The target is an SprT-like domain-containing protein from Gammaproteobacteria.

Target sequence: MKALEPIDRTQRAQVVALTGKYIEQASRIFLRHFVMLPVFFDLSGRLAGMYKVHGRTRCIRYNPWLFARYYEENLAVTVPHEVSHYLTDTIHGRRGIRPHGKEWREIMALFGADDQVIADFDLSGIPGRSYQTEDYRCACRSHRLTHIRHNRIRRGWRYYCKSCNTELRR

Starting minibinder sequence: MVEEAYEHARELAAEAGVRPTRGELRELRRAAAEAVRYEWVFVKDSPELLREFLEHPREVLNGMLRHAVSYIRDRQRRRR

Modelled complex:
């Protein structure tokens, strides 16, 4: 059964610690100091991670629901993926550099990480960027209802699971 | 907030067996202040992120503070 809850505080701390370990490893490999970045777990939708630049400041964002469903895979791939973006940006700059180009791939190889871009996670039951869906439950599974259907339920409409015929409730 | 971050950084140093010099303690205090400011830049306009930062500052800042301690530790080891 796939998890519907985001990673907890202990798991988030582990992801942050692993992020830091890759940065420390890079500092040893390149013989220069790379600072740790702020890490947030506020990403939703289909992306597992994001390296974000805001002026002269930078952060890394992770999707806590995708990490919950695919914890080991995201530790192995997503974490070094985003750290590699940070390092590529810092070492090579952004002019003339493609995000998943040879510079990024070389850093991924140094980390021993798979340089394939993961695009096909199962998103069922995971909150998307769309704020139009709400989570409902029947006796057998969870359902994601559109904003329209959610508002109809709030006004007294009832919806039933096609599989088990029980009412969808929050 | 800076004082709490600095206190946490000193606890992390002790846990790691790092004994900072007087100069390295000042370095840790600057790192703690920087960590607080850096976090603030990203959380100030998000009520959810700001609440987490204010309620759990040691957890939120732990990654940056641990890294600062590790940097000092690695430098000390190189000098031996």
């Amino acid at each position: 059964m796939k998890a519907l809850e985001p990673i907890d505080r202990t798991q988030r701390a582990q992801v942050v610690a692993l992020t830091g370990k890759y940065i420390e490893q890079a500092s040893r490999i390149f013989l220069r100091h790379f600072v740790m970045l702020p890490v947030f777990f506020d990403l939703s939708g289909r992306l597992a991670g994001m390296y974000k630049v805001h002026g002269r400041t930078r952060c890394i964002r992770y999707n806590p629901w995708l990490f919950a469903r695919y914890y080991e895979e995201n530790l192995a791939v997503t974490v070094p993926h985003e750290v590699s973006h940070y390092l590529t940006d810092t070492i090579h700059g952004r002019r003339g550099i493609r995000p998943h180009g040879k510079e990024w791939r070389e850093i991924m190889a140094l980390f021993g990480a798979d340089d394939q871009v993961i695009a096909d996670f199962d998103l069922s039951g995971i909150p998307g960027r769309s704020y139009q869906t709400e989570d409902y439950r029947c006796a057998c599974r969870s359902h994601r209802l559109t904003h329209i259907r959610h508002n109809r339920i709030r006004r007294g409409w009832r919806y039933y699971c096609k599989s088990c015929n029980t009412e969808l409730r929050r | 907030m800076v004082e709490e971050a600095y206190e946490h950084a000193r606890e992390l140093a002790a846990e790691a067996g790092v004994r900072p010099t007087r100069g390295e303690l000042r370095e840790l205090r600057r790192a703690a202040a920087e960590a607080v400011r850096y976090e603030w830049v990203f959380v100030k306009d998000s009520p959810e992120l700001l609440r987490e930062f204010l309620e759990h500052p040691r957890e939120v800042l732990n990654g940056m503070l641990r890294h600062a301690v590790s940097y000092i530790r690695d430098r000390q080891r190189r000098r031996r």

All structures and binding effects here are predictions from computer-generated interfaces, not measurements.

Should Y71F be adopted, the target is predicted to be held about as tightly as by the starting design, our first parent. Binder Tyr71, in helix 4, rests against target His33, and phenylalanine does the same. The hydroxyl therefore seems dispensable, but removing it brings no gain, so the parent keeps tyrosine.

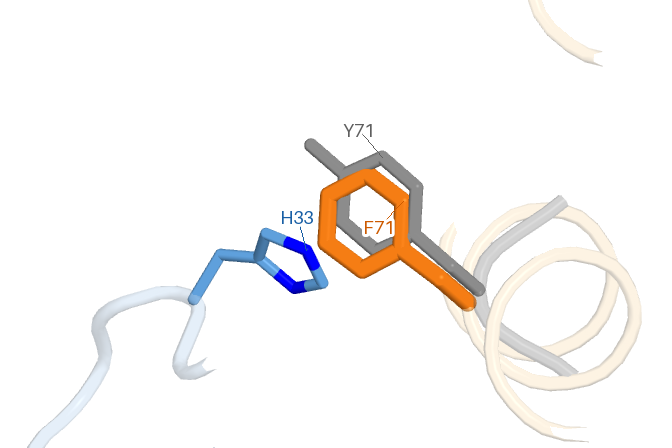
Y71F beside target His33, with the old side chain gray, the new one orange and the target blue. The close-ups each come from a single predicted structure, whose polar contacts are dashed; the discussion ignores those that don't recur across predictions.

The short version for E52D+H56N: likely far worse binding. In the parent, Glu52 in helix 3 forms a salt bridge with target Arg9, while binder loop residue His56 lies against that arginine and hydrogen-bonds to it. The variant cannot be placed reliably on the target and is dropped. Shorter side chains may miss Arg9, but this pair alone cannot show which mutation matters.

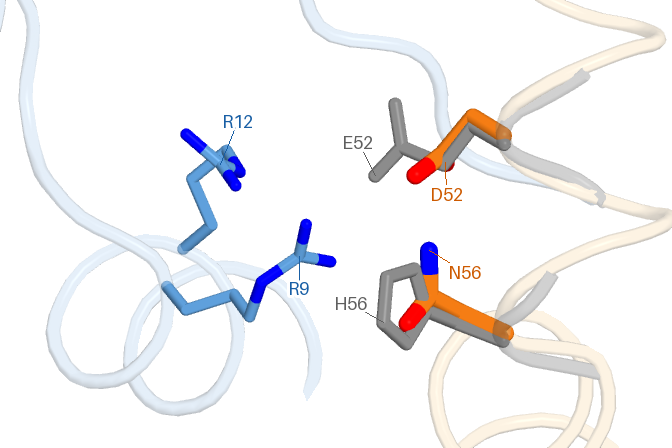
E52D+H56N laid onto the parent's pose, near target Arg9 and Arg12.

Due to H67Q, the modelled interaction is severely undermined. Binder His67, in helix 4, hydrogen-bonds to the backbone of target Phe34 and touches Val35 and Met36. Glutamine gives no dependable binding geometry, so histidine stays. An amide can also form hydrogen bonds, which suggests that the ring's shape matters here.

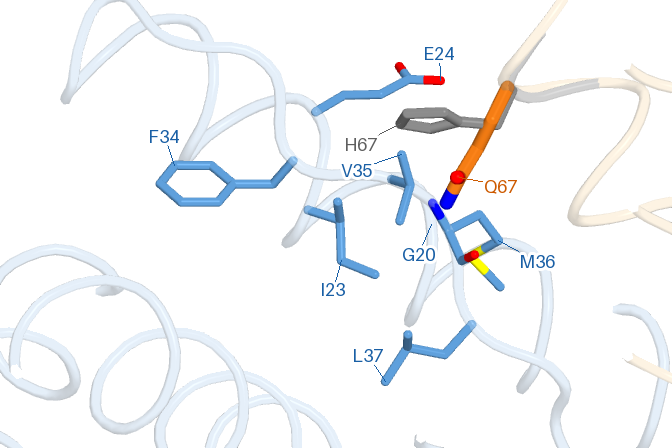
H67Q on the parent's pose, near target Phe34, Val35 and Met36.

Should V41H+H56Q be adopted, the target is expected to be held far more weakly. Binder Val41, in helix 2, touches target Thr57, where histidine may be too bulky. The variant also gives up binder His56, a partner of target Arg9. With no trustworthy model of the new contacts, either mutation could be responsible, and neither is kept.

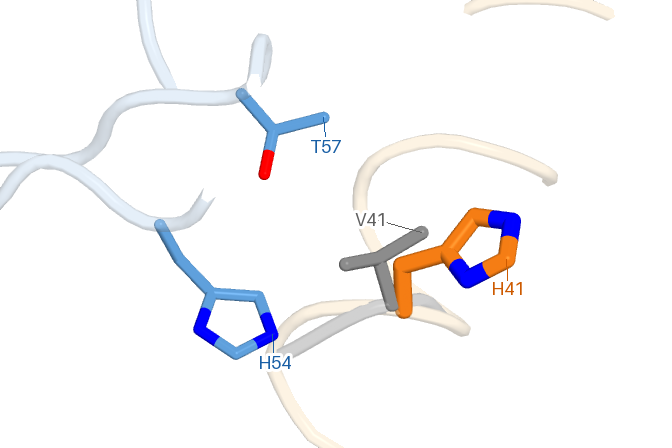
V41H on the parent's pose, beside target His54 and Thr57.

For Y38Q+M64L, the short version is likely much worse binding. Binder Tyr38, in helix 2, contacts target Pro38, Thr57 and Arg58, hydrogen-bonding to the Arg58 backbone. Binder Met64, in helix 4, lies along target Met36, Leu37 and Pro38. Losing the ring or introducing a branched leucine could disturb this packing, but the variant's placement is too uncertain to tell. The parent stands.

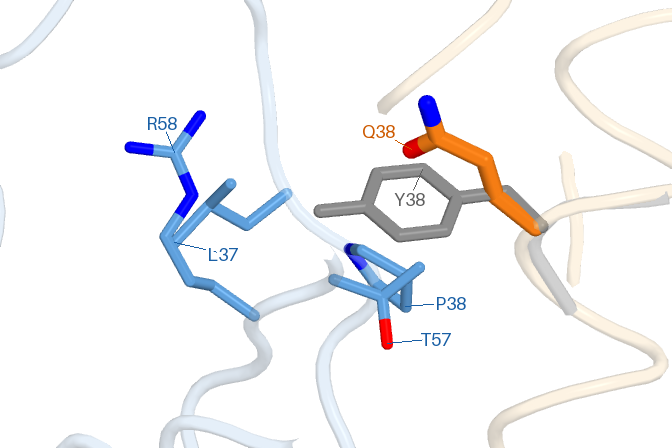
Y38Q on the parent's pose, near target Pro38, Thr57 and Arg58.

With Y38F+F42D, the predicted interaction is greatly weakened. Binder Phe42, in helix 2, nestles among target Pro38, Phe40, His54, Thr57, Arg58 and Cys59. No convincing complex emerges, and the variant is discarded. Burying a charged aspartate there probably costs more than removing the hydroxyl of binder Tyr38, though the two effects are not separated.

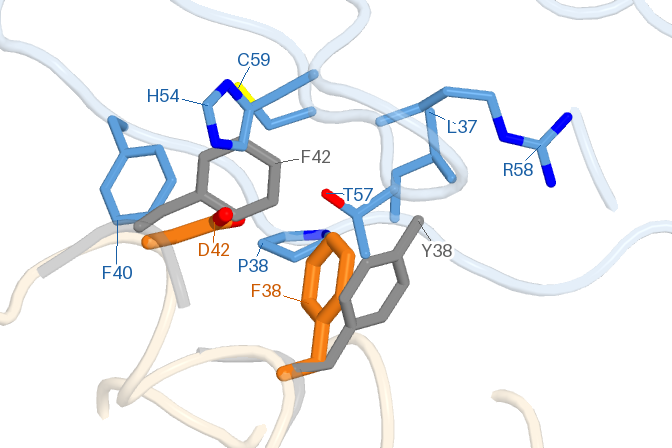
Y38F+F42D on the parent's pose, near target Pro38, Phe40, Thr57 and Arg58.

Should E59K be adopted, the target is predicted to be held much more weakly. Binder Glu59, in helix 4, makes another salt bridge to target Arg9. Lysine's contacts cannot be assigned, but its positive charge plausibly turns attraction into repulsion. Glutamate stays.

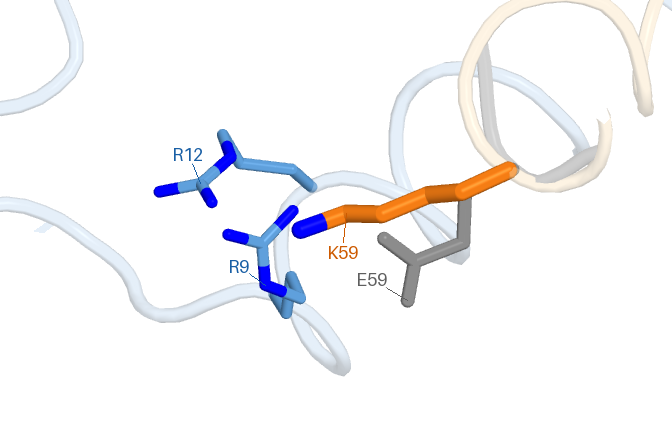
E59K on the parent's pose, near target Arg9 and Arg12.

The short version for S70N: likely better binding. Binder Ser70, in helix 4, hydrogen-bonds to Glu24 on a target helix. Asparagine keeps that bond and also packs against the glutamate, so its extra reach probably gives a closer fit. This variant becomes the parent.

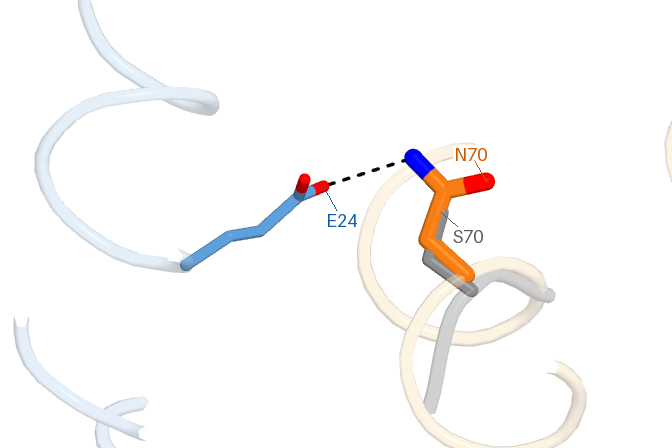
S70N beside target Glu24.

Due to Y38T, the modelled interaction is strongly reinforced. In the current parent, Tyr38 touches target Pro38 and Thr57, and threonine keeps both contacts. The gains appear nearby: binder Arg37 hydrogen-bonds to target Thr57, binder Val41 regains contact with that threonine, and binder Phe42 reaches target Lys52. The smaller side chain may let helix 2 settle against the target's strands. Y38T is carried forward.

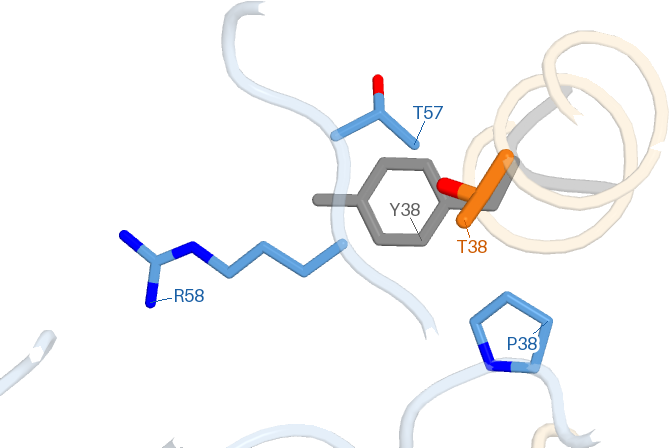
Y38T beside target Pro38, Thr57 and Arg58.

Should F42A be adopted, expect a far weaker hold on the target. Binder Phe42 now spans target loop residues Pro38 and Phe40 and strand residues Lys52, His54, Thr57, Arg58 and Cys59. Alanine yields no reliable bound arrangement, presumably because a methyl group leaves this pocket mostly empty. The parent is unchanged.

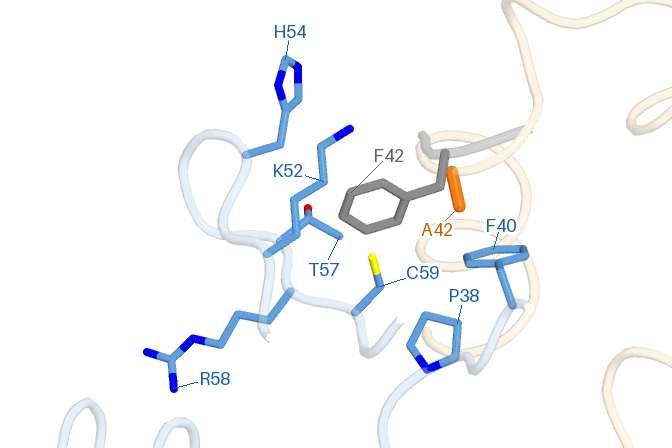
F42A on the parent's pose, near target Phe40, Lys52, His54 and Cys59.

In short, F42Y means likely far worse binding. Tyrosine retains the ring that fills the parent's pocket on the target, yet the variant finds no clear placement and is set aside. The added hydroxyl may lack room, or be buried without a hydrogen-bond partner.

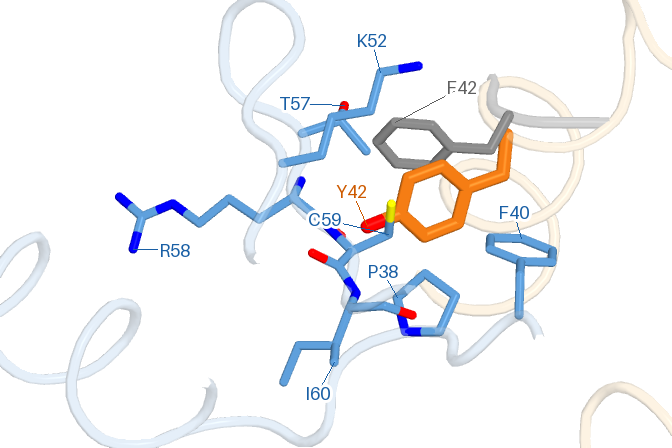
F42Y on the parent's pose, near target Phe40, Lys52, Cys59 and Ile60.

Through E39N+M64Q, the predicted interaction is greatly strengthened. In binder helix 2, Glu39 touches target Phe40, whereas Asn39 touches target Pro38. Binder Gln64 covers target Met36, Leu37 and Pro38, as methionine does. Elsewhere, binder Leu49 regains contact with target Asp42 and binder Glu52 recovers its salt bridge to target Arg9, while binder Phe42 leaves target Pro38. Removing a charge beside a nonpolar surface may help, though this variant alone credits neither mutation. Both enter the parent.

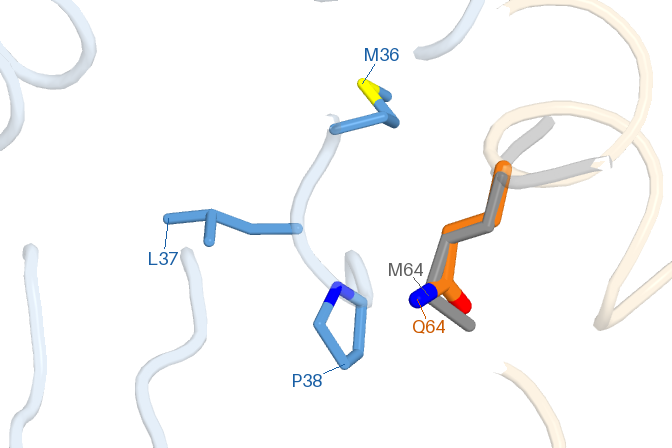
M64Q beside target Met36, Leu37 and Pro38.

Should E52D be adopted, the target is predicted to be held about equally tightly. Aspartate preserves the salt bridge to target Arg9, so charge seems to matter more than length. This points to H56N as the likelier problem in E52D+H56N, although that variant has a different parent. Binder Glu52 stays.

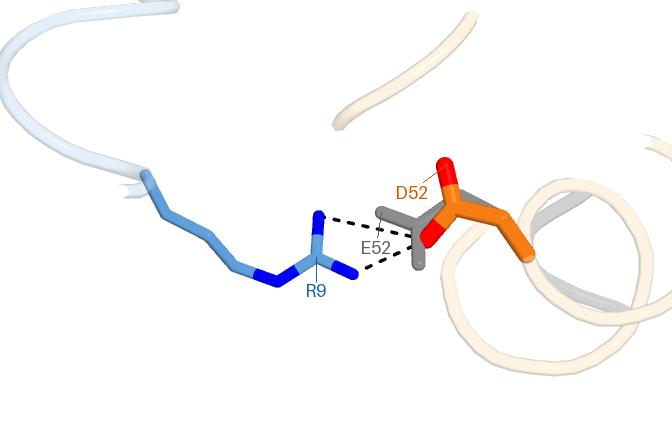
E52D beside target Arg9.

The short version for F42K: likely much worse binding. The parent's Phe42 sits between target Phe40 and the strands, and with lysine the binder's position becomes uncertain. A flexible, charged chain probably replaces the ring poorly, especially near target Lys52 and Arg58. Phenylalanine is retained.

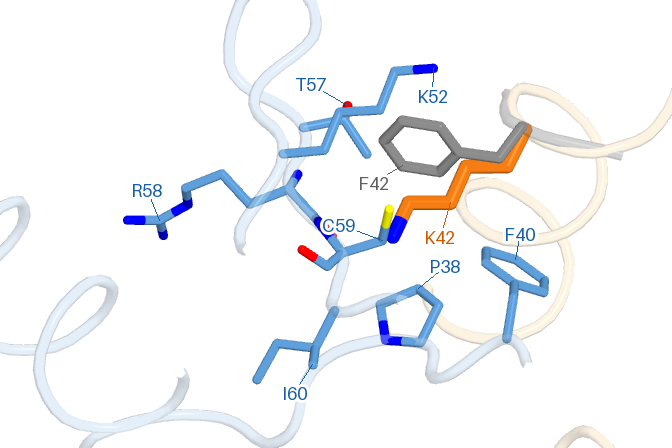
F42K on the parent's pose, near target Phe40, Lys52 and Arg58.

With Q64M, the modelled interaction is essentially undisturbed. Methionine, like glutamine, lies along target Met36, Leu37 and Pro38, and binder Arg37 loses its hydrogen bond to target Thr57 at no evident cost. Since this reversal leaves binder Asn39 in place, E39N probably supplies most of the gain from E39N+M64Q. The parent keeps Gln64.

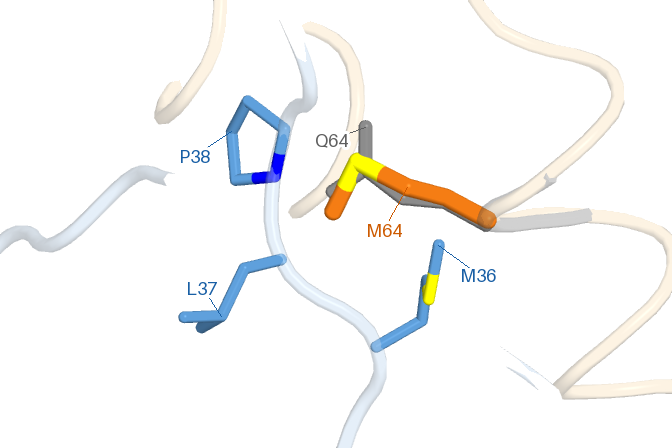
Q64M beside target Met36, Leu37 and Pro38.

The best design overall carries Y38T+E39N+M64Q+S70N. Its interface is modelled with confidence, and it is predicted to bind far better than the start.

Final sequence: MVEEAYEHARELAAEAGVRPTRGELRELRRAAAEAVRTNWVFVKDSPELLREFLEHPREVLNGQLRHAVNYIRDRQRRRR

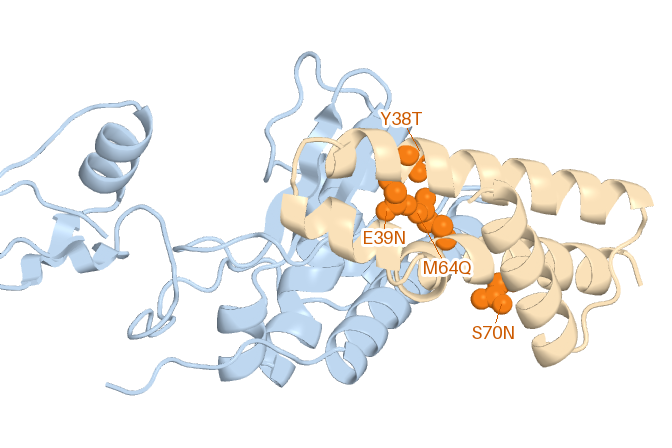
The final complex, with the target pale blue, the binder pale orange and side chains that differ from the start as orange spheres.

The predictions favor a binder anchored by phenylalanine at position 42, between target Phe40 and the neighbouring strands. Alanine, lysine and even tyrosine are disfavored there, as is aspartate in the one pairing tried. Nearby, they favor a small threonine over tyrosine at binder position 38, and probably a neutral asparagine over glutamate at 39, both against target Pro38.

Around target Arg9, the predictions favor acidic side chains at binder positions 52 and 59, with either length serving at 52 and lysine to be avoided at 59. Binder His56 looks worth keeping, although it is only ever changed alongside another residue.

Along binder helix 4, they favor histidine over glutamine at 67, facing the target's Phe34 backbone, and asparagine over serine at 70, facing target Glu24. The binder has more freedom at 64, where methionine or glutamine serves, and at 71, where tyrosine and phenylalanine do about equally well.